Designing an antibody against a Bartonella acetyltransferase

Our target is ribosomal protein S18-alanine N-acetyltransferase from an unclassified Bartonella. The site spans several strands, a helix and nearby loops, and mixes exposed hydrophobic side chains with charges of both signs.

Here is the target: MTRLPFMRRNMDIAPLTLDDVEALHRLHAGAFFETWDENAFHNFLQDSTIFGLSARPIKEPNNMVAFVLARLVADEAEILSIAVDKEHRGDGIGQKLMHALLRHFYHHRVESAFLEVDENNIAAITLYKKFGFEEVGRRAGYYRSPDGRSDALILRRQLIYSPSAIKEKA

We start from this antibody Fv: VH: EVQLVESGGGLVKPGGSLKLSCAASGFIFSNYGMSWVRQSPEKRLEWVATIKKGNGGSYYPDSVKGRFTISRDNAKNTLYLQMSSLRSDDTAIYYCTRGQTKFEIYDYWGQGTILTVSS VL: DIVVTQSPKFMSTSAGDRVSITCKARQDINEFLNWYQQKPGQSPKLLIYRASKRFTGVPDRFTGSGSGTDFTLTISSVQSEDVADYFCQQDKTSPPTFGAGTKLELK

A model of the two together, with the target as the first chain:
């Protein structure tokens, strides 16, 4: 019954490949009311602006338990989706994925990262705010849910120090 | 090269219906949110509908909500706008636009198709 | 709905002149303002996004500036191909809204 500590802490974080499409669809469908099908994930992974990371327990190399998917264009990035398998939530896996993703953004000179999140997704919002994302916009009624519709919060994190923020006009 | 080509505009009587199409090429269509933006005879620009990337949902301003339906066929790289209960103030050039999924930044526009609603 | 107001409505200038078009939002929209150019008989084209970023292929003479409520599009040396209508558009909140436009003509 004792949980092995290294299984909870020892994740293999790796770039997504086309072999991951079925696992991505499964994780996405388990996490979201409005889901993307396998063809949508296939099309994302063929786009050169798309970057993604998987998380797998080191001892379970055939079991993807989480992913993050992003688009990078010029000096901006958009986090398209992040999902953690229900049975692995609370283990810091989303945090590991965010660290690796933000390191990738920094390496690629990304100045701003953006995302949309359901206003009711408190766990994801808590994660994003921990990583320095702040609300900068809102889309009314953007998401469908069992309770009708909910707003999307648009969150931003600035990644590159900008001296121009010191020179901004009054 | 990104190309958007609208079709299906025409002359319609008040209360009528019409379906616009937009053929997309030069990009992976399903990866992008798509919108319709119209321009009145007075040259006023108004957003009328957005559909999210993939198989995502859609949203509308109050001016067209309940009368217009945006849809997409990702296999055919085609965006649609089904319009019903048309009114004279729907007379406009209708543009197909591509945007980023979280922002209404219209980075590419088609040439437009003209809808005239007149008795 | 967030109203954005452009000025001037019309501008007549000479080739080589520096011109500025302003866009004022009724409320704080941070940097979420875009500029479009519409040449006669053509559809709009994106010039500037996020207040100050030039879209692909836009000449260096086009500069966007501002944040909050006050925004400016500047053309540093107007050329004959710049004869167009110019529109600003906010994208902080739904619905996205456009200014009424500014018509630029050459003398």
């Amino acid at each position: 019954m004792t949980r092995l500590p290294f299984m909870r802490r020892n994740m293999d974080i790796a770039p997504l490949t086309l072999d991951d499409v079925e696992a991505l669809h499964r994780l996405h469908a388990g996490a979201f009311f409005e889901t993307w099908d396998e063809n949508a994930f296939h099309n994302f992974l063929q786009d050169s602006t798309i970057f993604g990371l998987s998380a797998r327990p080191i001892k379970e190399p055939n079991n993807m338990v989480a992913f993050v998917l992003a688009r990078l264009v010029a000096d901006e990035a958009e986090i398209l989706s992040i999902a953690v398998d229900k049975e692995h939530r609370g283990d810091g896996i989303g945090q590991k994925l965010m660290h690796a993703l933000l390191r990738h953004f920094y390496h690629h000179r990304v100045e701003s990262a953006f995302l949309e999140v359901d206003e009711n997704n408190i766990a994801a919002i808590t994660l994003y705010k921990k990583f320095g994302f702040e609300e900068v916009g809102r889309r009314a009624g953007y998401y469908r849910s069992p309770d009708g519709r909910s707003d999307a919060l648009i969150l931003r994190r600035q990644l590159i120090y900008s001296p121009s923020a010191i020179k901004e006009k009054a | 090269e990104v190309q958007l080509v609208e079709s299906g505009g025409g002359l319609v009587k008040p209360g009528g219906s019409l379906k616009l199409s937009c053929a997309a090429s030069g990009f992976i269509f399903s990866n992008y949110g798509m919108s319709w933006v119209r321009q009145s005879p007075e040259k006023r620009l108004e957003w009328v509908a957005t559909i999210k990337k993939g198989n995502g949902g859609s949203y509308y301003p109050d001016s067209v909500k309940g009368r217009f339906t945006i849809s997409r066929d990702n296999a055919k790289n085609t965006l649609y706008l089904q319009m019903s209960s048309l009114r004279s103030d729907d007379t406009a050039i209708y543009y197909c636009t591509r945007g980023q999924t979280k922002f209404e930044i219209y980075d590419y526009w088609g040439q437009g198709t003209i809808l005239t609603v007149s008795s | 709905d967030i109203v954005v107001t452009q000025s001037p409505k019309f501008m007549s200038t000479s080739a080589g002149d520096r011109v500025s078009i302003t866009c004022k939002a009724r409320q704080d929209i941070n940097e979420f303002l875009n500029w479009y150019q519409q040449k006669p008989g053509q559809s709009p084209k994106l010039l500037i996004y996020r207040a100050s970023k030039r879209f692909t292929g836009v000449p260096d003479r086009f500069t966007g500036s501002g944040s909050g409520t006050d925004f400016t599009l500047t053309i540093s040396s107007v050329q004959s191909e710049d004869v167009a209508d110019y529109f600003c558009q906010q994208d902080k909140t739904s619905p996205p809204t456009f200014g009424a436009g500014t018509k630029l003509e050459l003398k």

All the structures and binding changes we discuss come from computation, not measurement. Antibody residues are marked VH or VL and numbered sequentially along each chain, rather than by an antibody scheme. Unmarked residues belong to the target.

At the outset, the first VH loop lies against N43, F44 and D47, and the second reaches Y142. The third meets E78, F114 and I154, while VL adds packing on F114 and V136 and salt bridges to D75, E76 and R156. Each trial is made on the best design so far, the parent, and compared with it.

Our first trial is VH F103W, and computed binding stays about the same. Tryptophan rests on F114 and I154 just as phenylalanine does, so the larger ring finds no new partner. We keep the parent.

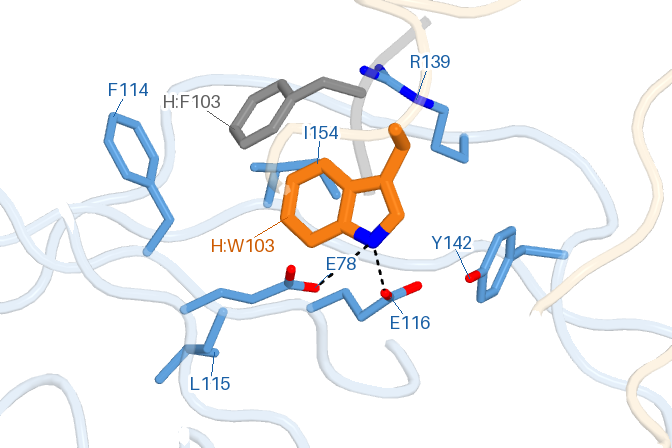
VH F103W near F114, R139 and I154, with the old side chain gray, the new one orange and target residues blue. Throughout, dashed lines are the polar contacts of just the one model drawn; some don't hold up in repeat predictions, and the text doesn't count them.

Trial 2, VH S58T, has no clear effect on predicted binding. Serine only grazes R149, while threonine hydrogen-bonds to it through the antibody backbone. That bond brings no evident benefit, and serine stays.

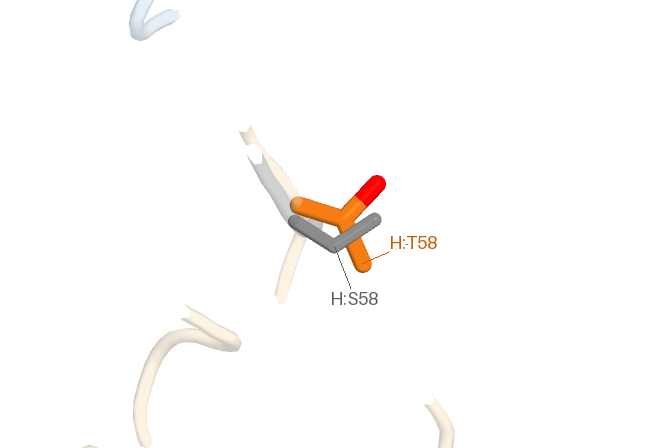
VH S58T, with no target residue close enough to draw.

Trial 3 combines VH K102F with VL N30R, and computed binding goes up. The VH lysine lies against E78 and E116, forming a salt bridge with E78. Phenylalanine gives up that bridge but keeps both neighbours and adds F114, L115 and I154. In VL, an asparagine that skims V136 becomes an arginine that packs there and pairs with E134, though close to the positive R156.

Better hydrophobic packing or the new charge pair could explain the gain, and this trial cannot separate them. Both changes enter the new parent.

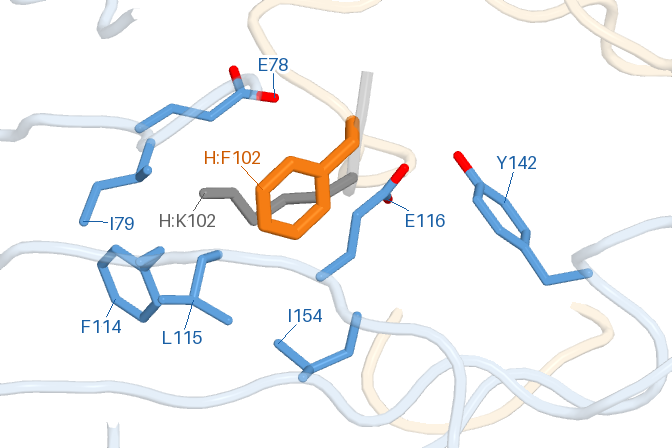
VH K102F among E78, F114, L115, E116 and I154.

With VH E104N in trial 4, computed binding hardly moves. Both side chains make only marginal contact with R139. Nearby, VL D91 trades its backbone hydrogen bond to that arginine for a salt bridge, perhaps an even exchange. The change is dropped.

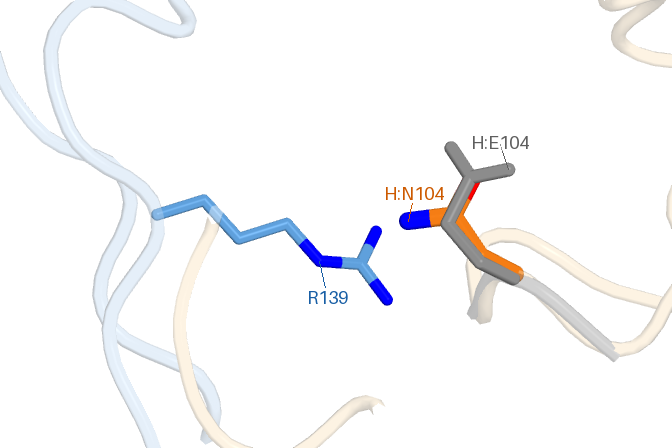
VH E104N beside R139.

Trial 5, VH S30D with VH Y32F, is predicted to impair binding. Aspartate keeps serine's hydrogen bond to N43 and adds packing there. Tyrosine leans on R71, whereas phenylalanine scarcely reaches it or D47. The cost may come from that looser contact or from the new negative charge, and we keep neither change.

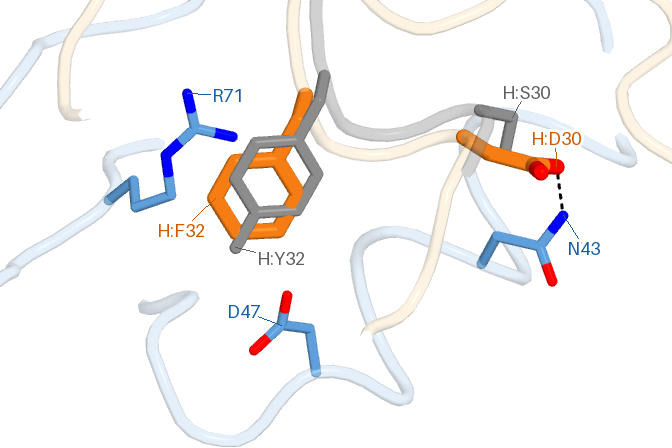
VH S30D and VH Y32F with N43, D47 and R71.

In trial 6, VH S30Y, computed binding goes down sharply. The hydrogen bond to N43 gives way to a ring pressed against A40 and N43. A plausible reading is that this spot beside the helix suits a small residue much better than a bulky one. The parent stands.

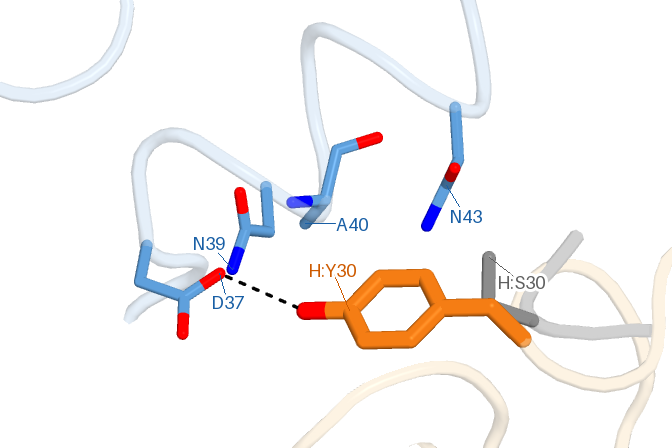
VH S30Y near D37, N39, A40 and N43.

Trial 7 makes the change VH Y32D, which is predicted to improve binding. Where tyrosine simply rests against R71, aspartate forms a salt bridge with it. This is a lone change, so we can assign it the gain, and the matching charge is the likely reason. VH D32 joins the parent.

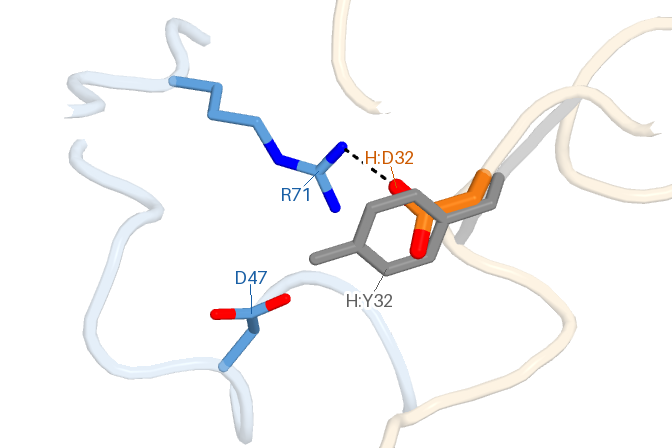
VH Y32D with D47 and R71.

VH F102Q, in trial 8, leaves computed binding about level. Glutamine loses the ring's contacts with F114 and I154, but hydrogen-bonds to E78 and to the backbone of I79, L115 and E116. This pocket appears to accept polar bonds in place of some hydrophobic packing. We retain phenylalanine.

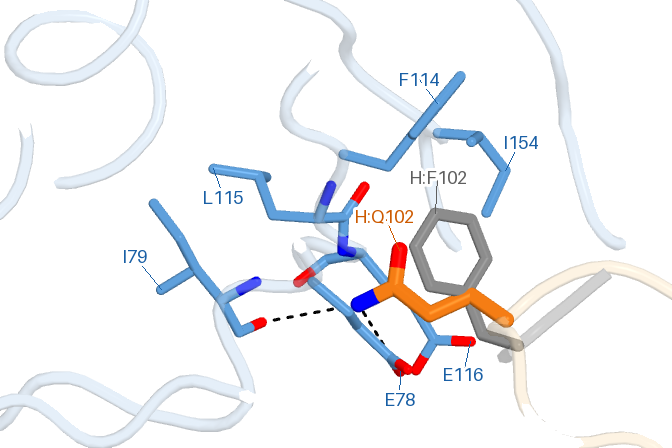
VH F102Q among E78, I79, F114, L115, E116 and I154.

Trial 9 is VH F102Y, and predicted binding is essentially unchanged. Tyrosine keeps the packing with E78, F114 and E116, loses L115 and I154, and bonds to R139 through its own backbone. Elsewhere, VH N55 gains a hydrogen bond to the T35 backbone, while the VH Q100 backbone loses one to R71. These shifts seem to balance, and the parent stays.

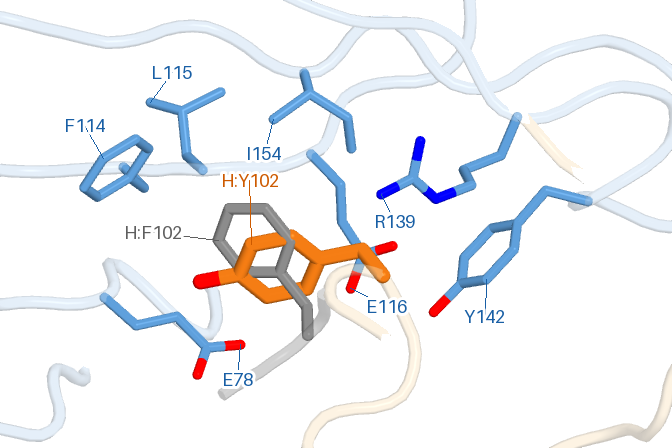
VH F102Y near E78, F114, E116 and R139.

For trial 10 we have VL R50L, and computed binding holds roughly steady. Leucine preserves the contact with F114 but cannot make arginine's salt bridge to E76. The VH N55 and VH Q100 bonds shift as in the previous trial. The bridge looks dispensable, perhaps because VL K53 also pairs with E76, but we keep arginine.

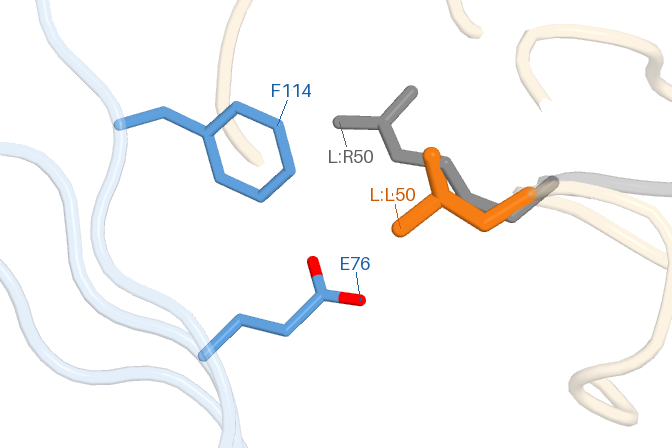
VL R50L with E76 and F114.

Trial 11 pairs VH N31E with VH T101H and is predicted to impair binding severely. In the parent, the asparagine nestles against N43 and F44, hydrogen-bonds to D47 and the N43 backbone, and bonds to R71 through its own backbone. The threonine only brushes E76 and E78.

The variant cannot be placed reliably on the target, so we have no new contacts to read. A longer, negative side chain beside D47 could disrupt the asparagine's network, but histidine may also contribute. Both changes are discarded.

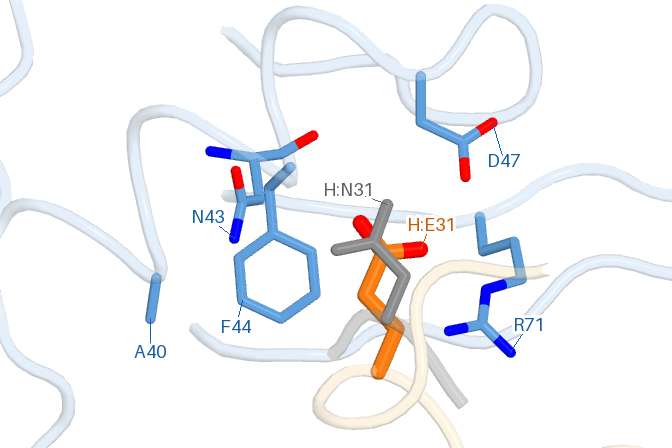
VH N31E near N43, F44, D47 and R71.

Trial 12 brings VH G54R, and computed binding goes down. Glycine has no stable target contact, while arginine gains a salt bridge to D37 and packing against A40. The VH Q100 bond to R71 disappears, but that also happens in trials with no penalty, so the contacts do not explain the result. Perhaps the loop needs the backbone freedom of glycine, which we keep.

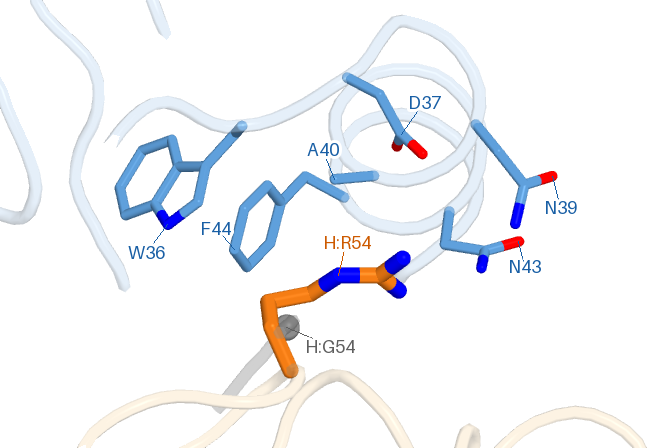
VH G54R near W36, D37, A40 and F44.

In trial 13, VH S58A makes little difference to predicted binding. Alanine, like serine, sits at the fringe of R149, and elsewhere the VH F102 backbone gains a hydrogen bond to R139. The serine hydroxyl seems to matter little, and the parent is unchanged.

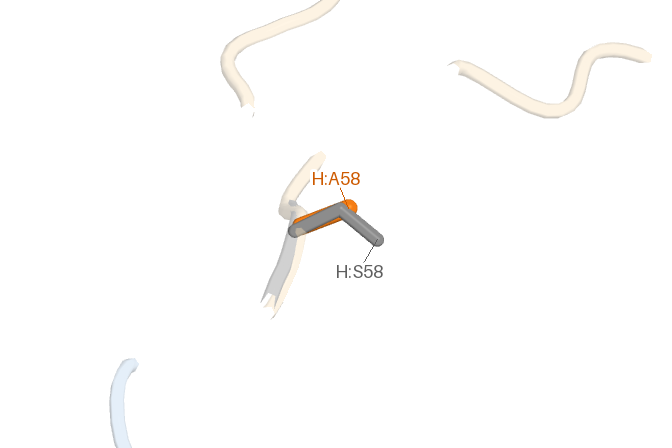
VH S58A, with no target residue within drawing distance.

Trial 14 joins VH N55F and VL E31Y, a pair predicted to impair binding. The VH position stays loosely engaged, moving from the edge of W36 and D37 to that of T35 and W36. In VL, the salt bridge to R156 becomes a hydrogen bond. Losing the charge pair is a plausible cost, as is leaving a phenylalanine poorly buried. Neither change goes forward.

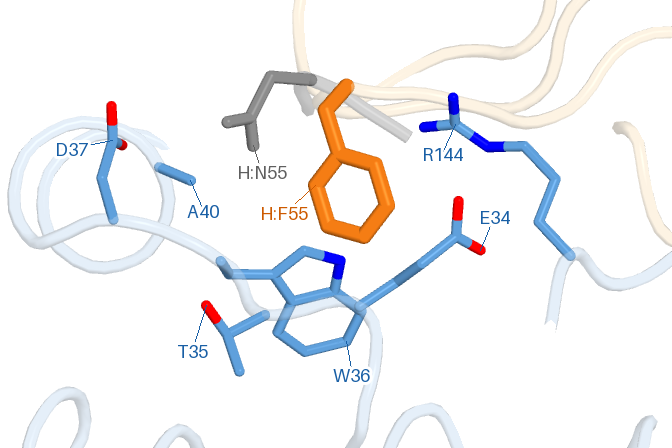
VH N55F near E34, T35, W36 and D37.

With VH F103S and VL R30T in trial 15, computed binding remains comparable. Serine gives up the ring's packing on F114, R139 and I154, leaving only faint contact with E116 and R139. Threonine loses touch with V136 but removes a positive charge near R156. In this parent, the arginine already lacks its earlier bridge to E134.

The VH N55 and VH Q100 bonds swap as before. Relief of repulsion might offset the lost packing, or neither side chain may contribute much. We stay with the parent.

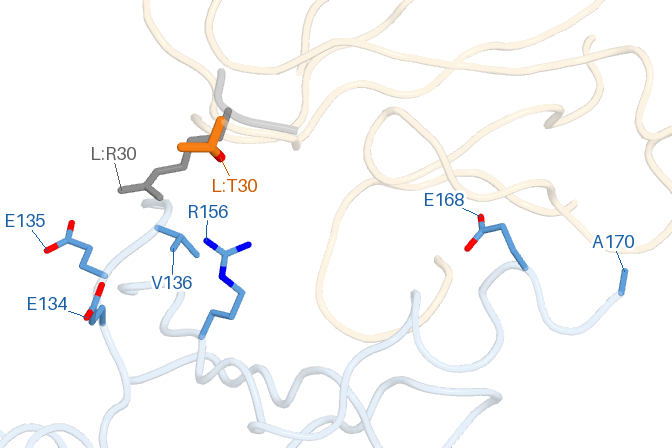
VL R30T near E134, V136 and R156.

Trial 16, VH S30P with VH S58E, is predicted to leave binding much as it is. Proline packs against N43 in place of serine's hydrogen bond, the glutamate's backbone bonds to the previously marginal R149, and VH Q100 loses its bond to R71. This suggests that tyrosine's trouble at VH position 30 is more its bulk than the missing bond, although the second change could mask a cost. Neither is kept.

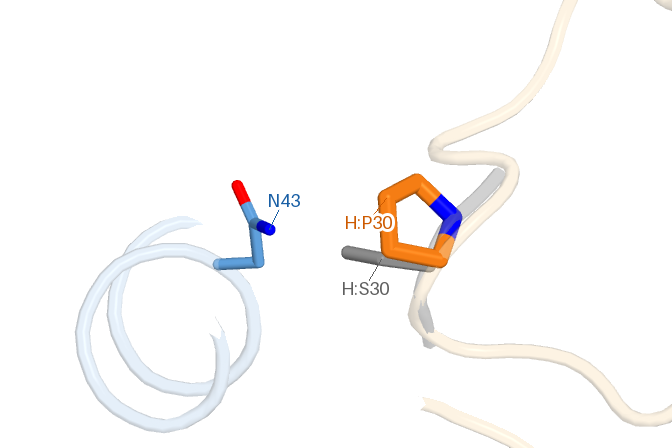
VH S30P beside N43.

Trial 17 is VL R30K, and computed binding shows no real shift. Lysine keeps the contact with V136 and avoids arginine's close approach to R156, so that repulsion is probably minor. Arginine remains.

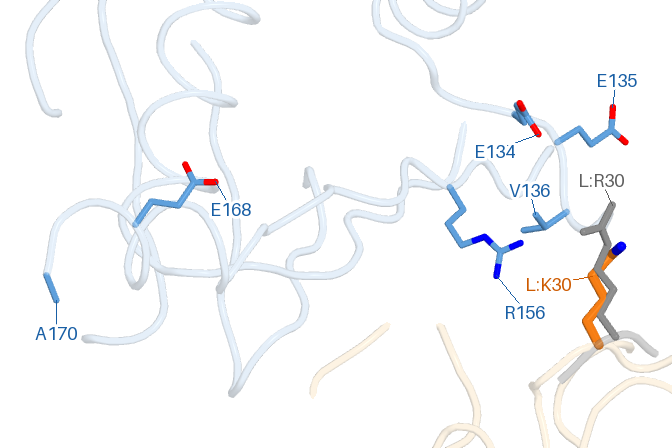
VL R30K near E134, V136 and R156.

The best design is therefore the one from trial 7, carrying VH Y32D, VH K102F and VL N30R. Its predicted binding is far better than that of the start, and its interface is modelled with confidence.

Here is its sequence: VH: EVQLVESGGGLVKPGGSLKLSCAASGFIFSNDGMSWVRQSPEKRLEWVATIKKGNGGSYYPDSVKGRFTISRDNAKNTLYLQMSSLRSDDTAIYYCTRGQTFFEIYDYWGQGTILTVSS VL: DIVVTQSPKFMSTSAGDRVSITCKARQDIREFLNWYQQKPGQSPKLLIYRASKRFTGVPDRFTGSGSGTDFTLTISSVQSEDVADYFCQQDKTSPPTFGAGTKLELK

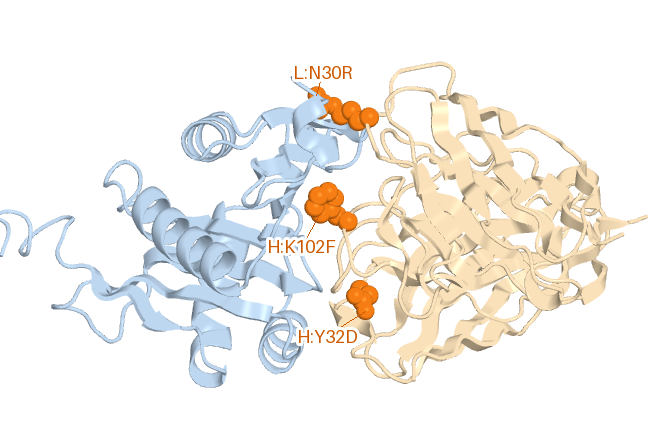
The final complex, with the target pale blue, the antibody pale orange and side chains that differ from the start as orange spheres.

So what does this target want? In the first VH loop, the predictions favor aspartate at position 32 facing R71, the clearest single gain. Beside it they favor a small residue at VH 30 and keeping the hydrogen-bonding asparagine at VH 31. At VH 102, they favor an uncharged side chain reaching in among E78, F114, L115 and E116, with phenylalanine, tyrosine and glutamine doing about equally well. In VL, they support keeping glutamate at position 31 opposite R156, though the evidence for position 31 in both chains comes from paired changes.

VH K52, VH K53, VH Y59, VL F32 and VL K53 supply further packing and polar contacts, but remain untested. VH 58, 103 and 104 and VL 30 and 50 show room for variation. The predictions argue against a bulky ring at VH 30, arginine in place of glycine at VH 54, and the pairs VH S30D with VH Y32F, VH N31E with VH T101H, and VH N55F with VL E31Y. They reward a new salt bridge at R71 but not one at D37, so a charge pair has to be judged together with the position that carries it.